Reading a nanobody's contacts with a DUF4258 protein

The surface covered here is a patch of neighbouring β-strands and the loops beside them, mostly greasy but dotted with charged side chains. It belongs to a DUF4258 domain-containing protein from Actinomycetes, and the binder is a nanobody, a single antibody domain that reaches its target mainly through three loops, CDR1 to CDR3. Structures and outcomes alike come from a computer model: they are plausible, but no experiment has checked them.

Target sequence: MRIHLGLVTATPSVERKLRSKHRGLTLADVRAAIQWPAVCASAWDDHPEYGRRLMAIGNDGRGEIVCYLTPIPYWDEDADTWALRTAWRL
Starting nanobody: EVQLQESGGGLVQAGGSLRLSCAASGSLSKYDLMGWYRQAPGKQREVVAVIFITGAILYVDSVKGRFTISRDNAKNTVYLQMNSLKPEDTAVYYCNVRRIGAPGTAEWGKGTLVTVSS

In silico complex, binder last:
């Protein structure tokens, strides 16, 4: 069961947070780092409060980006489409 | 702030093993992300394996099941055990530490060459 980040999506609220609180980070930057065909490292994270999320780290050509995602739909670990929850440029 | 020194690289036949070490000149306690990256000739540096201060570990798919990252906090050292090596693993391997949310805190080692012959 391999993770495939075929399409990374974000709500307007998440995009605003990244721009205003995460040093101008954009969805395009995150996609360049982790969305197929980009090569990224990933693992599931089972947070006691926030639940199961995928952690991923990749490089958008300017440096590393770390992020958390949930599949769409949320129960489908074989999903092609993923919702970005948050991200940081490293 | 700290200086990183990689060791353990070299020439190995396919199927062999190597253990890389990254010794830090001081405490790693202020960094929350540590790991190994590699750069093959003509390619962009890519993540191989990282470990968070919380203990969470991430691997790139191409090395899952073959490579193991670990750390020894008492020795300020990060390790990469590389088993079942393939020619595709040939690259300069770099150690890096950093603090998430604090750009400019990244420290890089000078790299150690791993060559895997068929």
């Amino acid at each position: 069961m391999r993770i495939h980040l075929g399409l990374v999506t974000a709500t307007p609220s998440v995009e605003r947070k990244l721009r205003s609180k995460h040093r101008g980070l954009t969805l395009a930057d995150v996609r360049a780092a982790i969305q197929w065909p980009a090569v990224c490292a990933s693992a599931w994270d089972d947070h006691p409060e926030y639940g199961r999320r995928l952690m991923a780290i990749g490089n958008d050509g300017r440096g590393e980006i770390v992020c958390y995602l949930t599949p769409i739909p949320y129960w489908d670990e074989d999903a092609d489409t993923w919702a970005l929850r948050t991200a940081w440029r490293l | 702030e700290v200086q990183l020194q990689e060791s353990g690289g070299g020439l190995v036949q396919a199927g062999g093993s190597l253990r890389l070490s990254c010794a830090a000149s001081g405490s790693l306690s202020k960094y929350d992300l540590m790991g190994w990256y590699r750069q093959a000739p003509g390619k962009q540096r890519e993540v191989v394996a990282v470990i968070f201060i919380t203990g969470a570990i991430l691997y790139v798919d191409s090395v899952k099941g073959r490579f193991t990252i670990s750390r020894d906090n008492a020795k300020n050292t990060v390790y990469l055990q590389m088993n079942s090596l393939k020619p595709e693993d040939t690259a300069v391997y770099y150690c890096n530490v950093r603090r998430i949310g604090a750009p400019g805190t990244a420290e890089w080692g000078k790299g150690t060459l791993v060559t895997v012959s068929s």

Residues are numbered sequentially along each chain, not by an antibody scheme. On the target, Ala41, Ala43, Met55, Ile57, Val66, Trp88 and Leu90 supply most of the greasy surface, while Arg2, Arg23 and Glu64 supply charge. In the starting nanobody, CDR2 covers the first strands through Val50, Phe52, Ala56 and Leu58, and the backbone of Tyr59 hydrogen-bonds with the backbone of target Ser42. Leu33 in CDR1 and Ile100 in CDR3 meet Leu90, Arg98 pairs with Glu64, and Pro103 rests on Arg23.

Each variant is compared with the reference, the best design so far, which at first is the starting nanobody. Changes predicted to improve it are carried forward; otherwise the reference stays as it is.

1. Does Leu33→Arg + Leu58→Pro compromise binding relative to the reference? Yes, severely, according to the model, which no longer settles on a reliable placement. In the reference, Leu33 touches target Leu90, and Leu58 covers a broad patch from Ala41 to Ala43 and Met55 to Ile57. A likely reason is that a charged arginine and a smaller proline suit these greasy contacts poorly, though the pair cannot be separated.

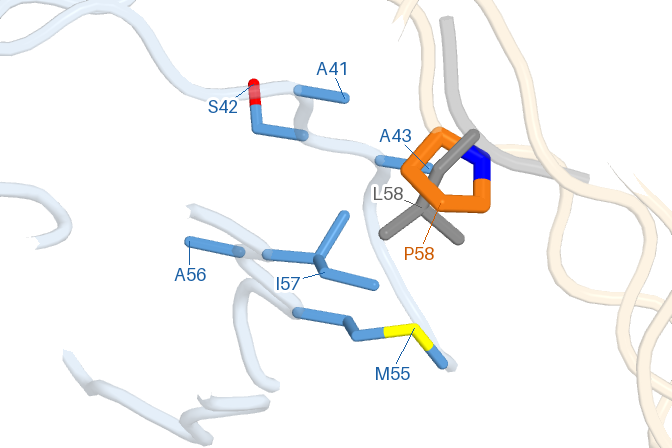
Close-up of Leu58→Pro, with the old side chain in gray, the new one in orange and target residues Ala41, Ser42, Ala43, Met55, Ala56 and Ile57 in blue. The close-ups each come from a single predicted structure, whose polar contacts are dashed; only those that persist from model to model count as bonds in the text.

2. Is Met34→Ser + Ile57→Thr harmful or helpful to the complex with the target? Harmful, by a wide margin in the prediction, and the binder's position becomes uncertain. Met34, in CDR1, has no steady contact with the target, and Ile57, in CDR2, only grazes Ala43. Both changes swap a greasy side chain for a small polar one, but the contacts give no clear reason for so large a loss.

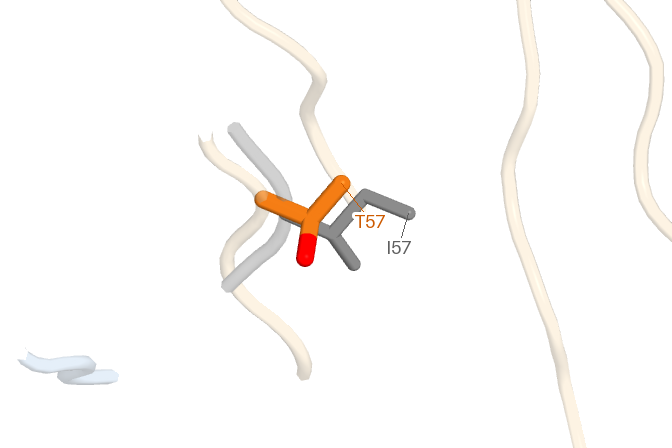
Close-up of Ile57→Thr, where no target residue is close enough to be drawn.

3. Does Phe52→Thr + Arg99→Ala strengthen or weaken the complex with the target? It is predicted to weaken it greatly, again without a dependable pose. Phe52, in CDR2, lies against target Met55 and Val66; Arg99, in CDR3, makes no steady contact. Losing the large aromatic ring may cost greasy contact, but the two changes came together, so neither can be blamed alone.

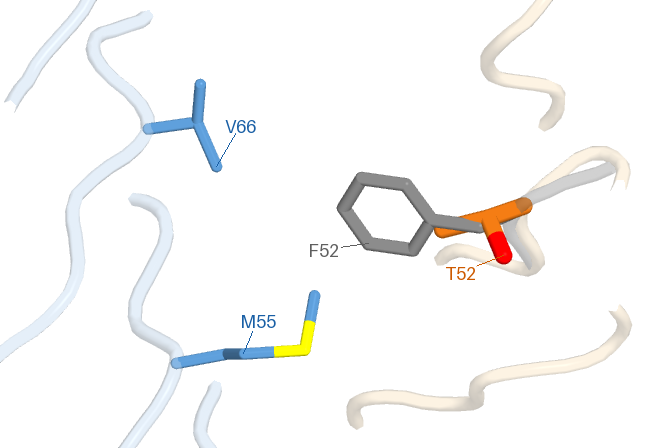
Close-up of Phe52→Thr, the variant laid onto the earlier design's pose, with target residues Met55 and Val66.

4. Is binding to the target worse or better with Val50→Phe + Tyr59→Lys + Arg98→Ile? Much worse, the model expects, and it cannot place the variant with confidence. Val50 touches target Ile57, Tyr59 shares the backbone hydrogen bond with Ser42, and Arg98 forms a salt bridge with Glu64 while also lying on Leu90. Isoleucine has no charge to offer Glu64, which is one probable cost among three simultaneous changes.

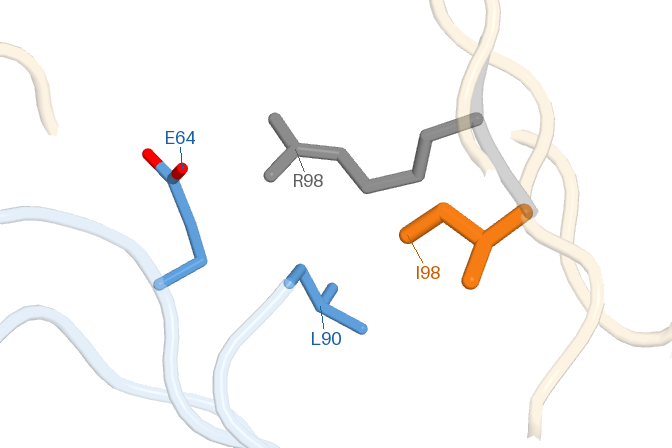
Close-up of Arg98→Ile, with target residues Glu64 and Leu90.

5. Is the Ala56→Leu + Arg99→Asn + Gly101→Lys variant worse at binding than the reference? No, it is predicted to be better, and it becomes the new reference. In CDR2, Leu56 keeps Ala56's contact with Met55 and adds Asp45. In CDR3, Lys101 now lies against Trp88, which Gly101 did not reach, while residue 99 still makes no steady contact. These gains apparently outweigh two losses, Val50 on Ile57 and the salt bridge between binder Asp61 and target Arg2. The larger side chains at 56 and 101 probably help by covering more surface, but their shares are unknown.

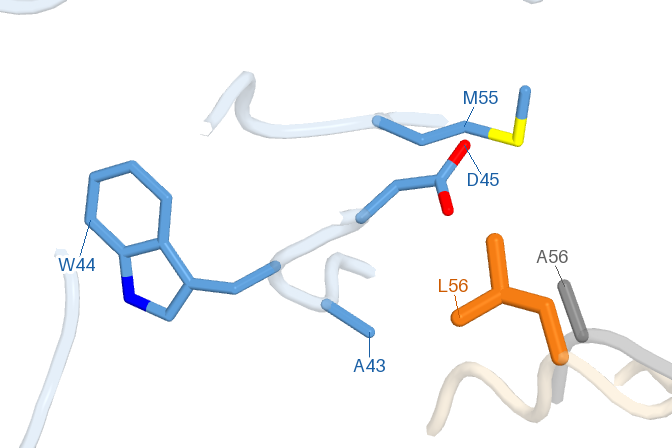
Close-up of Ala56→Leu, with target residues Ala43, Trp44, Asp45 and Met55.

6. Does Phe52→Thr, now on its own, compromise binding relative to the reference? No, the model predicts an improvement, and the change is carried forward. In this reference Phe52 touches only Met55, and Thr52 keeps that contact. Elsewhere, the backbone of Arg45 gains a hydrogen bond to target Asn59, and Leu56 reaches Ala43. The smaller side chain may let its neighbours settle closer. The same change accompanied a large predicted loss in variant 3, but there it came with Arg99→Ala and in a different background.

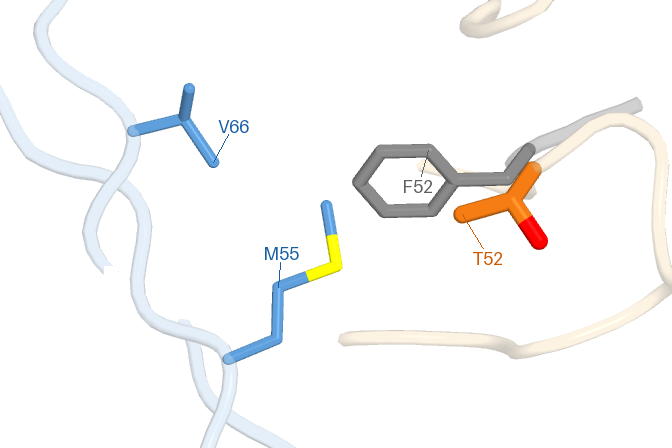
Close-up of Phe52→Thr in the newer reference, with target residues Met55 and Val66.

7. Is Leu33→Tyr + Ile100→Val harmful or helpful to the complex with the target? Harmful, and strongly so in the prediction. Yet Tyr33 keeps Leu33's contact with Ile57 and adds Met55 and Leu90, while Val100 still meets Trp88 and Leu90. Arg98 also gains packing against Glu64. The one recorded loss is the Arg45 backbone hydrogen bond to Asn59, which hardly accounts for the size of the drop.

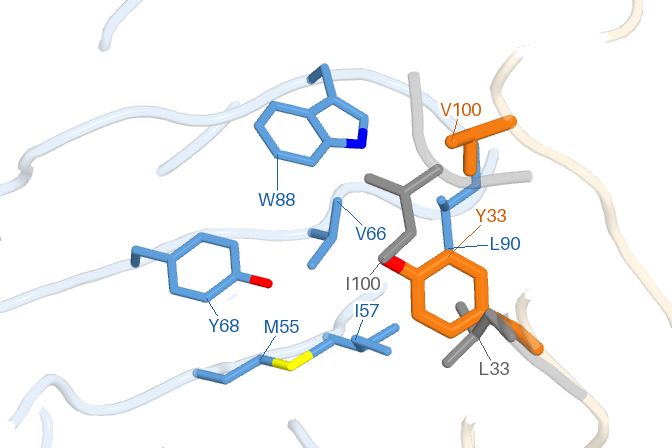
Close-up of Ile100→Val and Leu33→Tyr, with target residues Met55, Ile57, Val66, Tyr68, Trp88 and Leu90.

8. Does Ile57→Val + Pro103→Leu strengthen or weaken the complex with the target? It weakens it greatly, by the model's estimate. Val57 grazes Ala43 just as Ile57 did. At 103, in CDR3, proline's firm contact with target Arg23 becomes a light touch on Lys21 and Arg23. Lys101 also leaves Trp88, and the Arg45 hydrogen bond to Asn59 disappears. The weaker contacts around CDR3 are a plausible cause, though the changes were not tested apart.

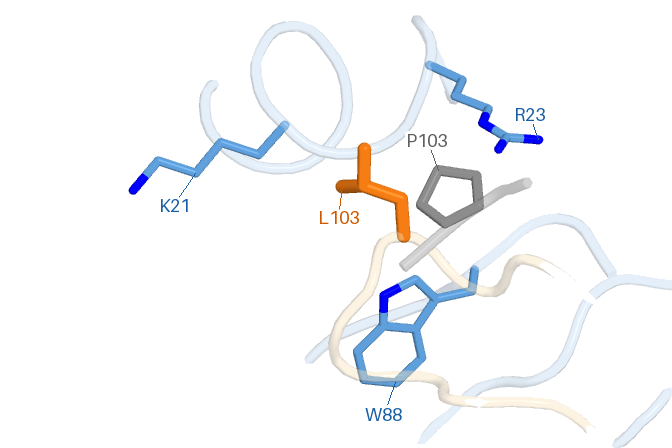
Close-up of Pro103→Leu, the old binder laid onto the new pose, with target residues Lys21, Arg23 and Trp88.

9. Is binding to the target worse or better with Leu56→Trp? Far worse, the model predicts, with no trustworthy placement. Leu56 sits against Ala43, Asp45 and Met55. Tryptophan is also greasy but much bulkier, so it is probably too large for this spot. Since this is a single change, the predicted loss belongs to it.

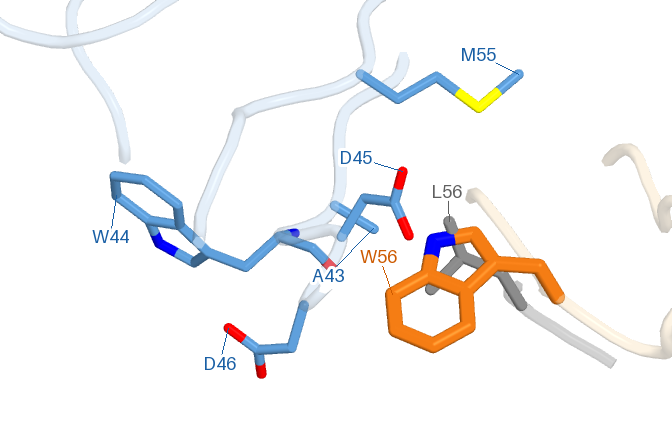
Close-up of Leu56→Trp, with target residues Ala43, Trp44, Asp45, Asp46 and Met55.

10. Is the Pro103→Tyr variant worse at binding than the reference? Yes, much worse in the prediction. Tyr103 keeps the contact with target Arg23 and adds Trp88, but Lys101 loses its own place on Trp88. The bulky aromatic ring may be crowding out the lysine, so a gain in contact at one position need not be a gain overall.

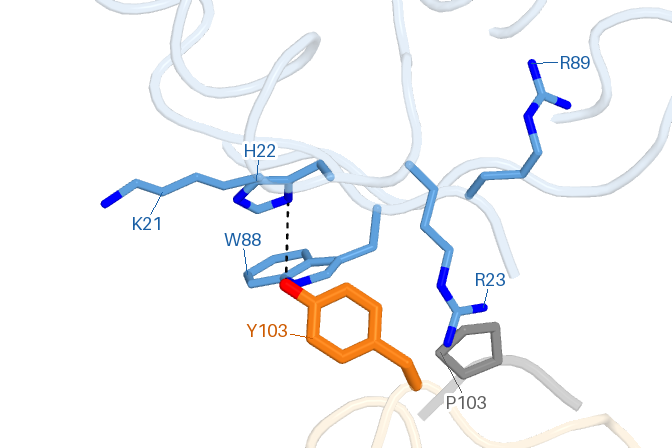
Close-up of Pro103→Tyr, with target residues Lys21, His22, Arg23, Trp88 and Arg89.

11. Does Ile100→Leu compromise binding relative to the reference? Yes, heavily, as modelled. Leu100 still meets Trp88, picks up Val66 and makes a backbone hydrogen bond to Trp88, but it leaves Leu90. Around it, Arg98 loses its salt bridge with Glu64, Val47 loses Ala41, and Arg45 loses its hydrogen bond to Asn59. Leucine is the same size as isoleucine, so the difference in shape seems to matter here.

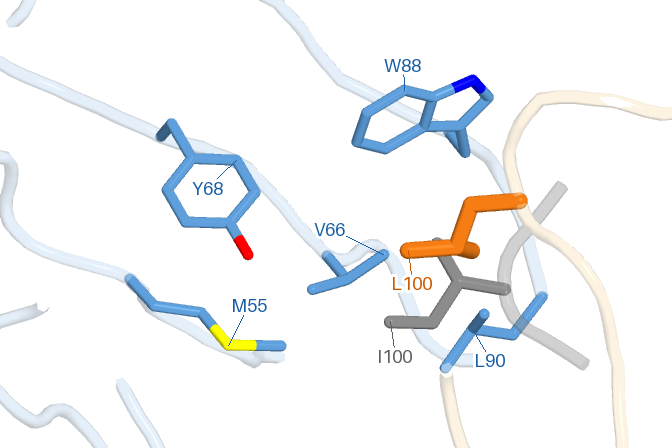
Close-up of Ile100→Leu, with target residues Met55, Val66, Tyr68, Trp88 and Leu90.

12. Is Arg98→Lys + Ile100→His + Pro103→Leu harmful or helpful to the complex with the target? Harmful, and the predicted loss is large, with the pose left unresolved. Arg98 serves Glu64 and Leu90, Ile100 serves Trp88 and Leu90, and Pro103 serves Arg23. Lysine keeps the positive charge, but histidine is more polar than isoleucine and probably fits the greasy pocket less well. Three changes at once leave the blame shared.

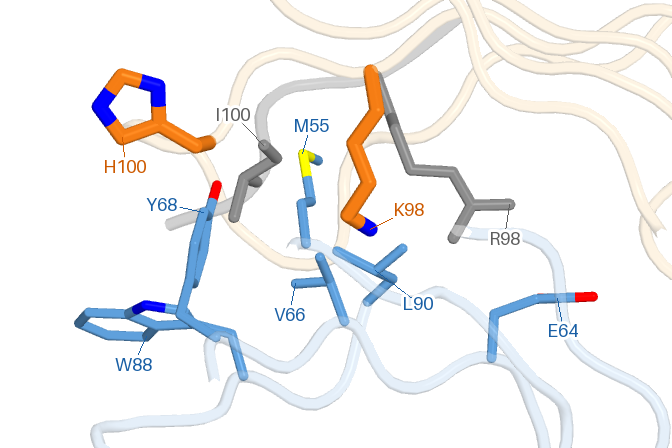
Close-up of Ile100→His and Arg98→Lys, the variant laid onto the earlier design's pose, with target residues Met55, Glu64, Val66, Tyr68, Trp88 and Leu90.

13. Does Leu56→Lys + Ile100→Leu + Pro103→Gly strengthen or weaken the complex with the target? The model has it weakening greatly, and finds no convincing placement. Lys56 could in principle attract Asp45, but it gives up a greasy side chain beside Ala43 and Met55. Glycine has no side chain to cover Arg23. Ile100→Leu alone already carried a large predicted loss, so the other two changes cannot be judged here.

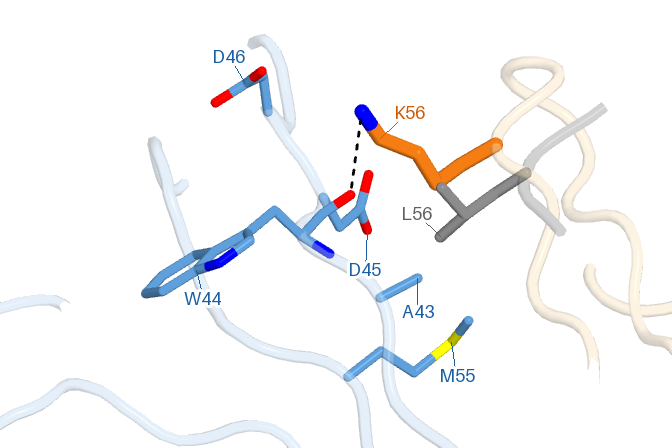
Close-up of Leu56→Lys, with target residues Ala43, Trp44, Asp45, Asp46 and Met55.

14. Is binding to the target worse or better with Lys30→Ile + Met34→Leu? Better, the model predicts, and both changes join the reference. Neither CDR1 position has a steady target contact before or after. The gains lie elsewhere: Leu33 meets Leu90, Arg98 packs against Glu64 as well as pairing with it, and Ile100 reaches Val66. The benefit therefore looks indirect, and the contacts do not show which change brings it.

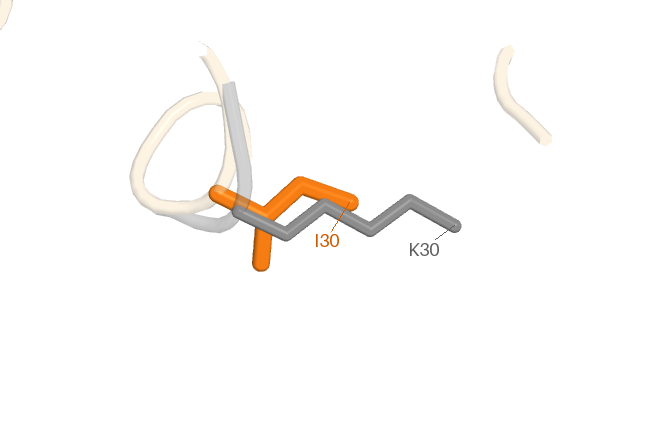
Close-up of Lys30→Ile, where no target residue is close enough to be drawn.

15. Is the Ile57→Tyr + Tyr59→His variant worse at binding than the reference? Yes, it is predicted to be plainly worse, though not drastically. Tyr57 still only grazes Ala43, and His59 keeps a light touch on Ala41 and Ser42 but loses Cys40. Leu33 moves from Leu90 to Ile57. These are small shifts, and they explain the result only in part.

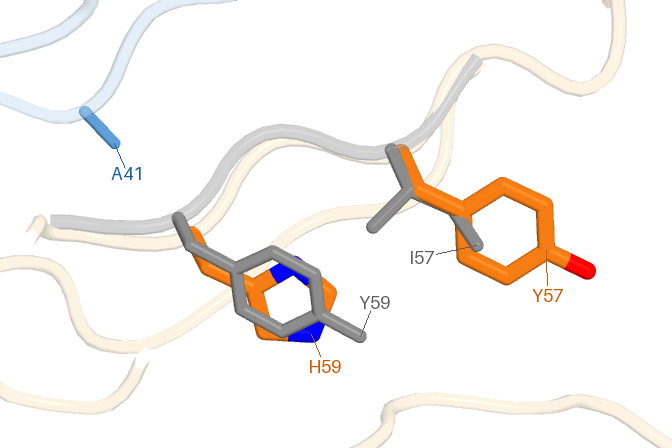
Close-up of Tyr59→His and Ile57→Tyr, with target residue Ala41.

16. Does Leu58→Ile + Ile100→Val + Lys101→Arg compromise binding relative to the reference? Yes, by a large predicted margin. Ile58 keeps Ala41, Ser42, Ala43 and Met55 but loses Ile57, while Val100 and Arg101 hold the same contacts as before. Val60 also leaves Val39 and Cys40, and Arg98 no longer packs against Glu64. The altered shape at 58 may loosen this edge, but the three changes are not separated.

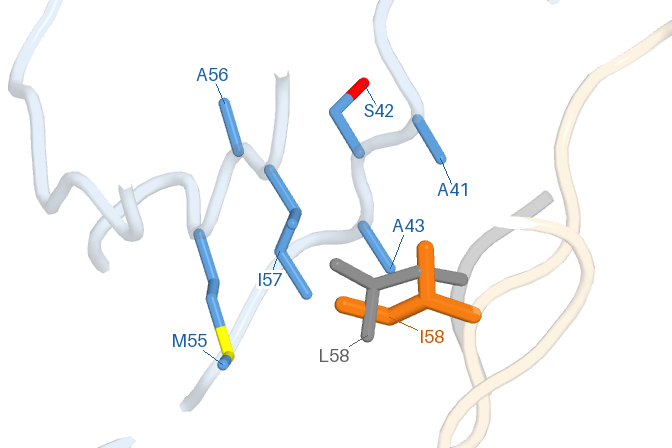
Close-up of Leu58→Ile, with target residues Ala41, Ser42, Ala43, Met55, Ala56 and Ile57.

17. Is Arg98→Tyr harmful or helpful to the complex with the target? Harmful, to a plain but not drastic degree in the model. Tyr98 stays on Leu90 and adds Trp88, but the salt bridge with Glu64 goes, as an uncharged side chain cannot replace it. The binder shifts: Arg45 now packs on Glu64, and Tyr37 and Ala106 reach Leu90, while Val47 loses Ala41 and Val60 loses Val39 and Cys40. The new contacts evidently do not make up the predicted loss.

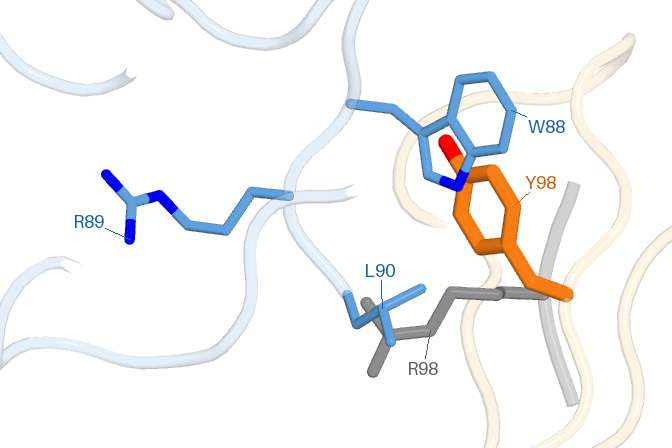
Close-up of Arg98→Tyr, the old binder laid onto the new pose, with target residues Trp88, Arg89 and Leu90.

18. Does Leu58→Ile + Arg98→Tyr strengthen or weaken the complex with the target? It is expected to weaken it greatly. Tyr98 again trades Glu64 for Trp88, and Ile58 again loses Ile57. Leu33 swaps Leu90 for Met55 and Val66, and Val60 lets go of Val39 and Cys40. Arg98→Tyr alone was predicted to do less damage against this same reference, which suggests that Leu58→Ile adds harm of its own, at least alongside Tyr98.

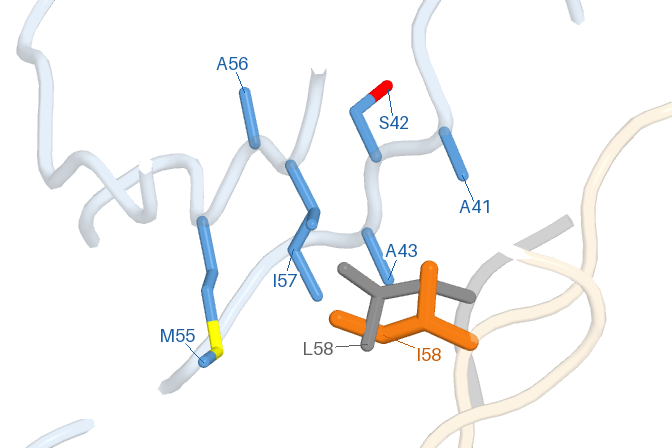
Close-up of Leu58→Ile in the variant that also carries Arg98→Tyr, with target residues Ala41, Ser42, Ala43, Met55, Ala56 and Ile57.

The best design is therefore the reference set by variant 14. It carries Lys30→Ile, Met34→Leu, Phe52→Thr, Ala56→Leu, Arg99→Asn and Gly101→Lys, and it is predicted to bind far better than the starting nanobody.

Final nanobody: EVQLQESGGGLVQAGGSLRLSCAASGSLSIYDLLGWYRQAPGKQREVVAVITITGLILYVDSVKGRFTISRDNAKNTVYLQMNSLKPEDTAVYYCNVRNIKAPGTAEWGKGTLVTVSS

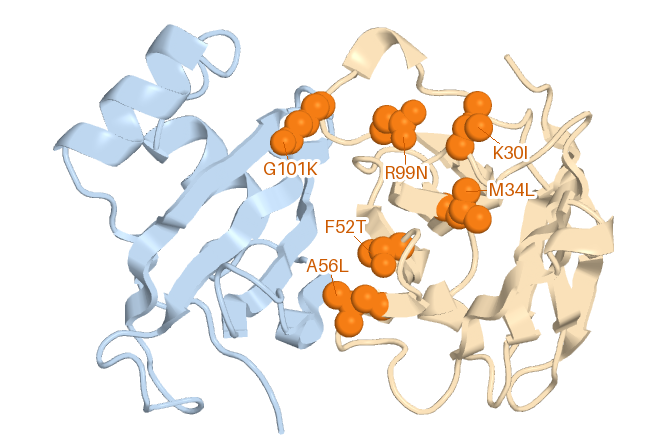
The whole final complex, with the target in pale blue, the binder in pale orange and the side chains that differ from the start as orange spheres.

What does this target want from a binder? The predictions favor a greasy CDR2 set against the first strands: Leu58 over Ala41 to Ala43, Met55 and Ile57, and a mid-sized Leu56 by Ala43, Asp45 and Met55, where tryptophan is predicted to be far too much. At 52, a small threonine suffices once the improved background is in place.

In CDR3, they favor Arg98, which answers Glu64 with its charge and also covers Leu90. They favor Ile100 against Val66, Trp88 and Leu90, where even leucine is predicted to cost a great deal. Compact Pro103 suits Arg23, with Lys101 beside it on Trp88; tyrosine at 103 disturbs that arrangement. Leu33 is worth keeping near Leu90, though its replacements were only tried in company.

The framework helps too: Gln44 and Arg45 hydrogen-bond around Asn59, Arg45 also pairs with Glu64, and Val47 and Val60 cover the stretch from Val39 to Ala41. Positions 30 and 34 seem to act from a distance, as a pair whose shares are unknown. What the predictions advise against is losing the charge at 98, adding bulk at 56 or 103, and assuming that a new contact outweighs those it displaces.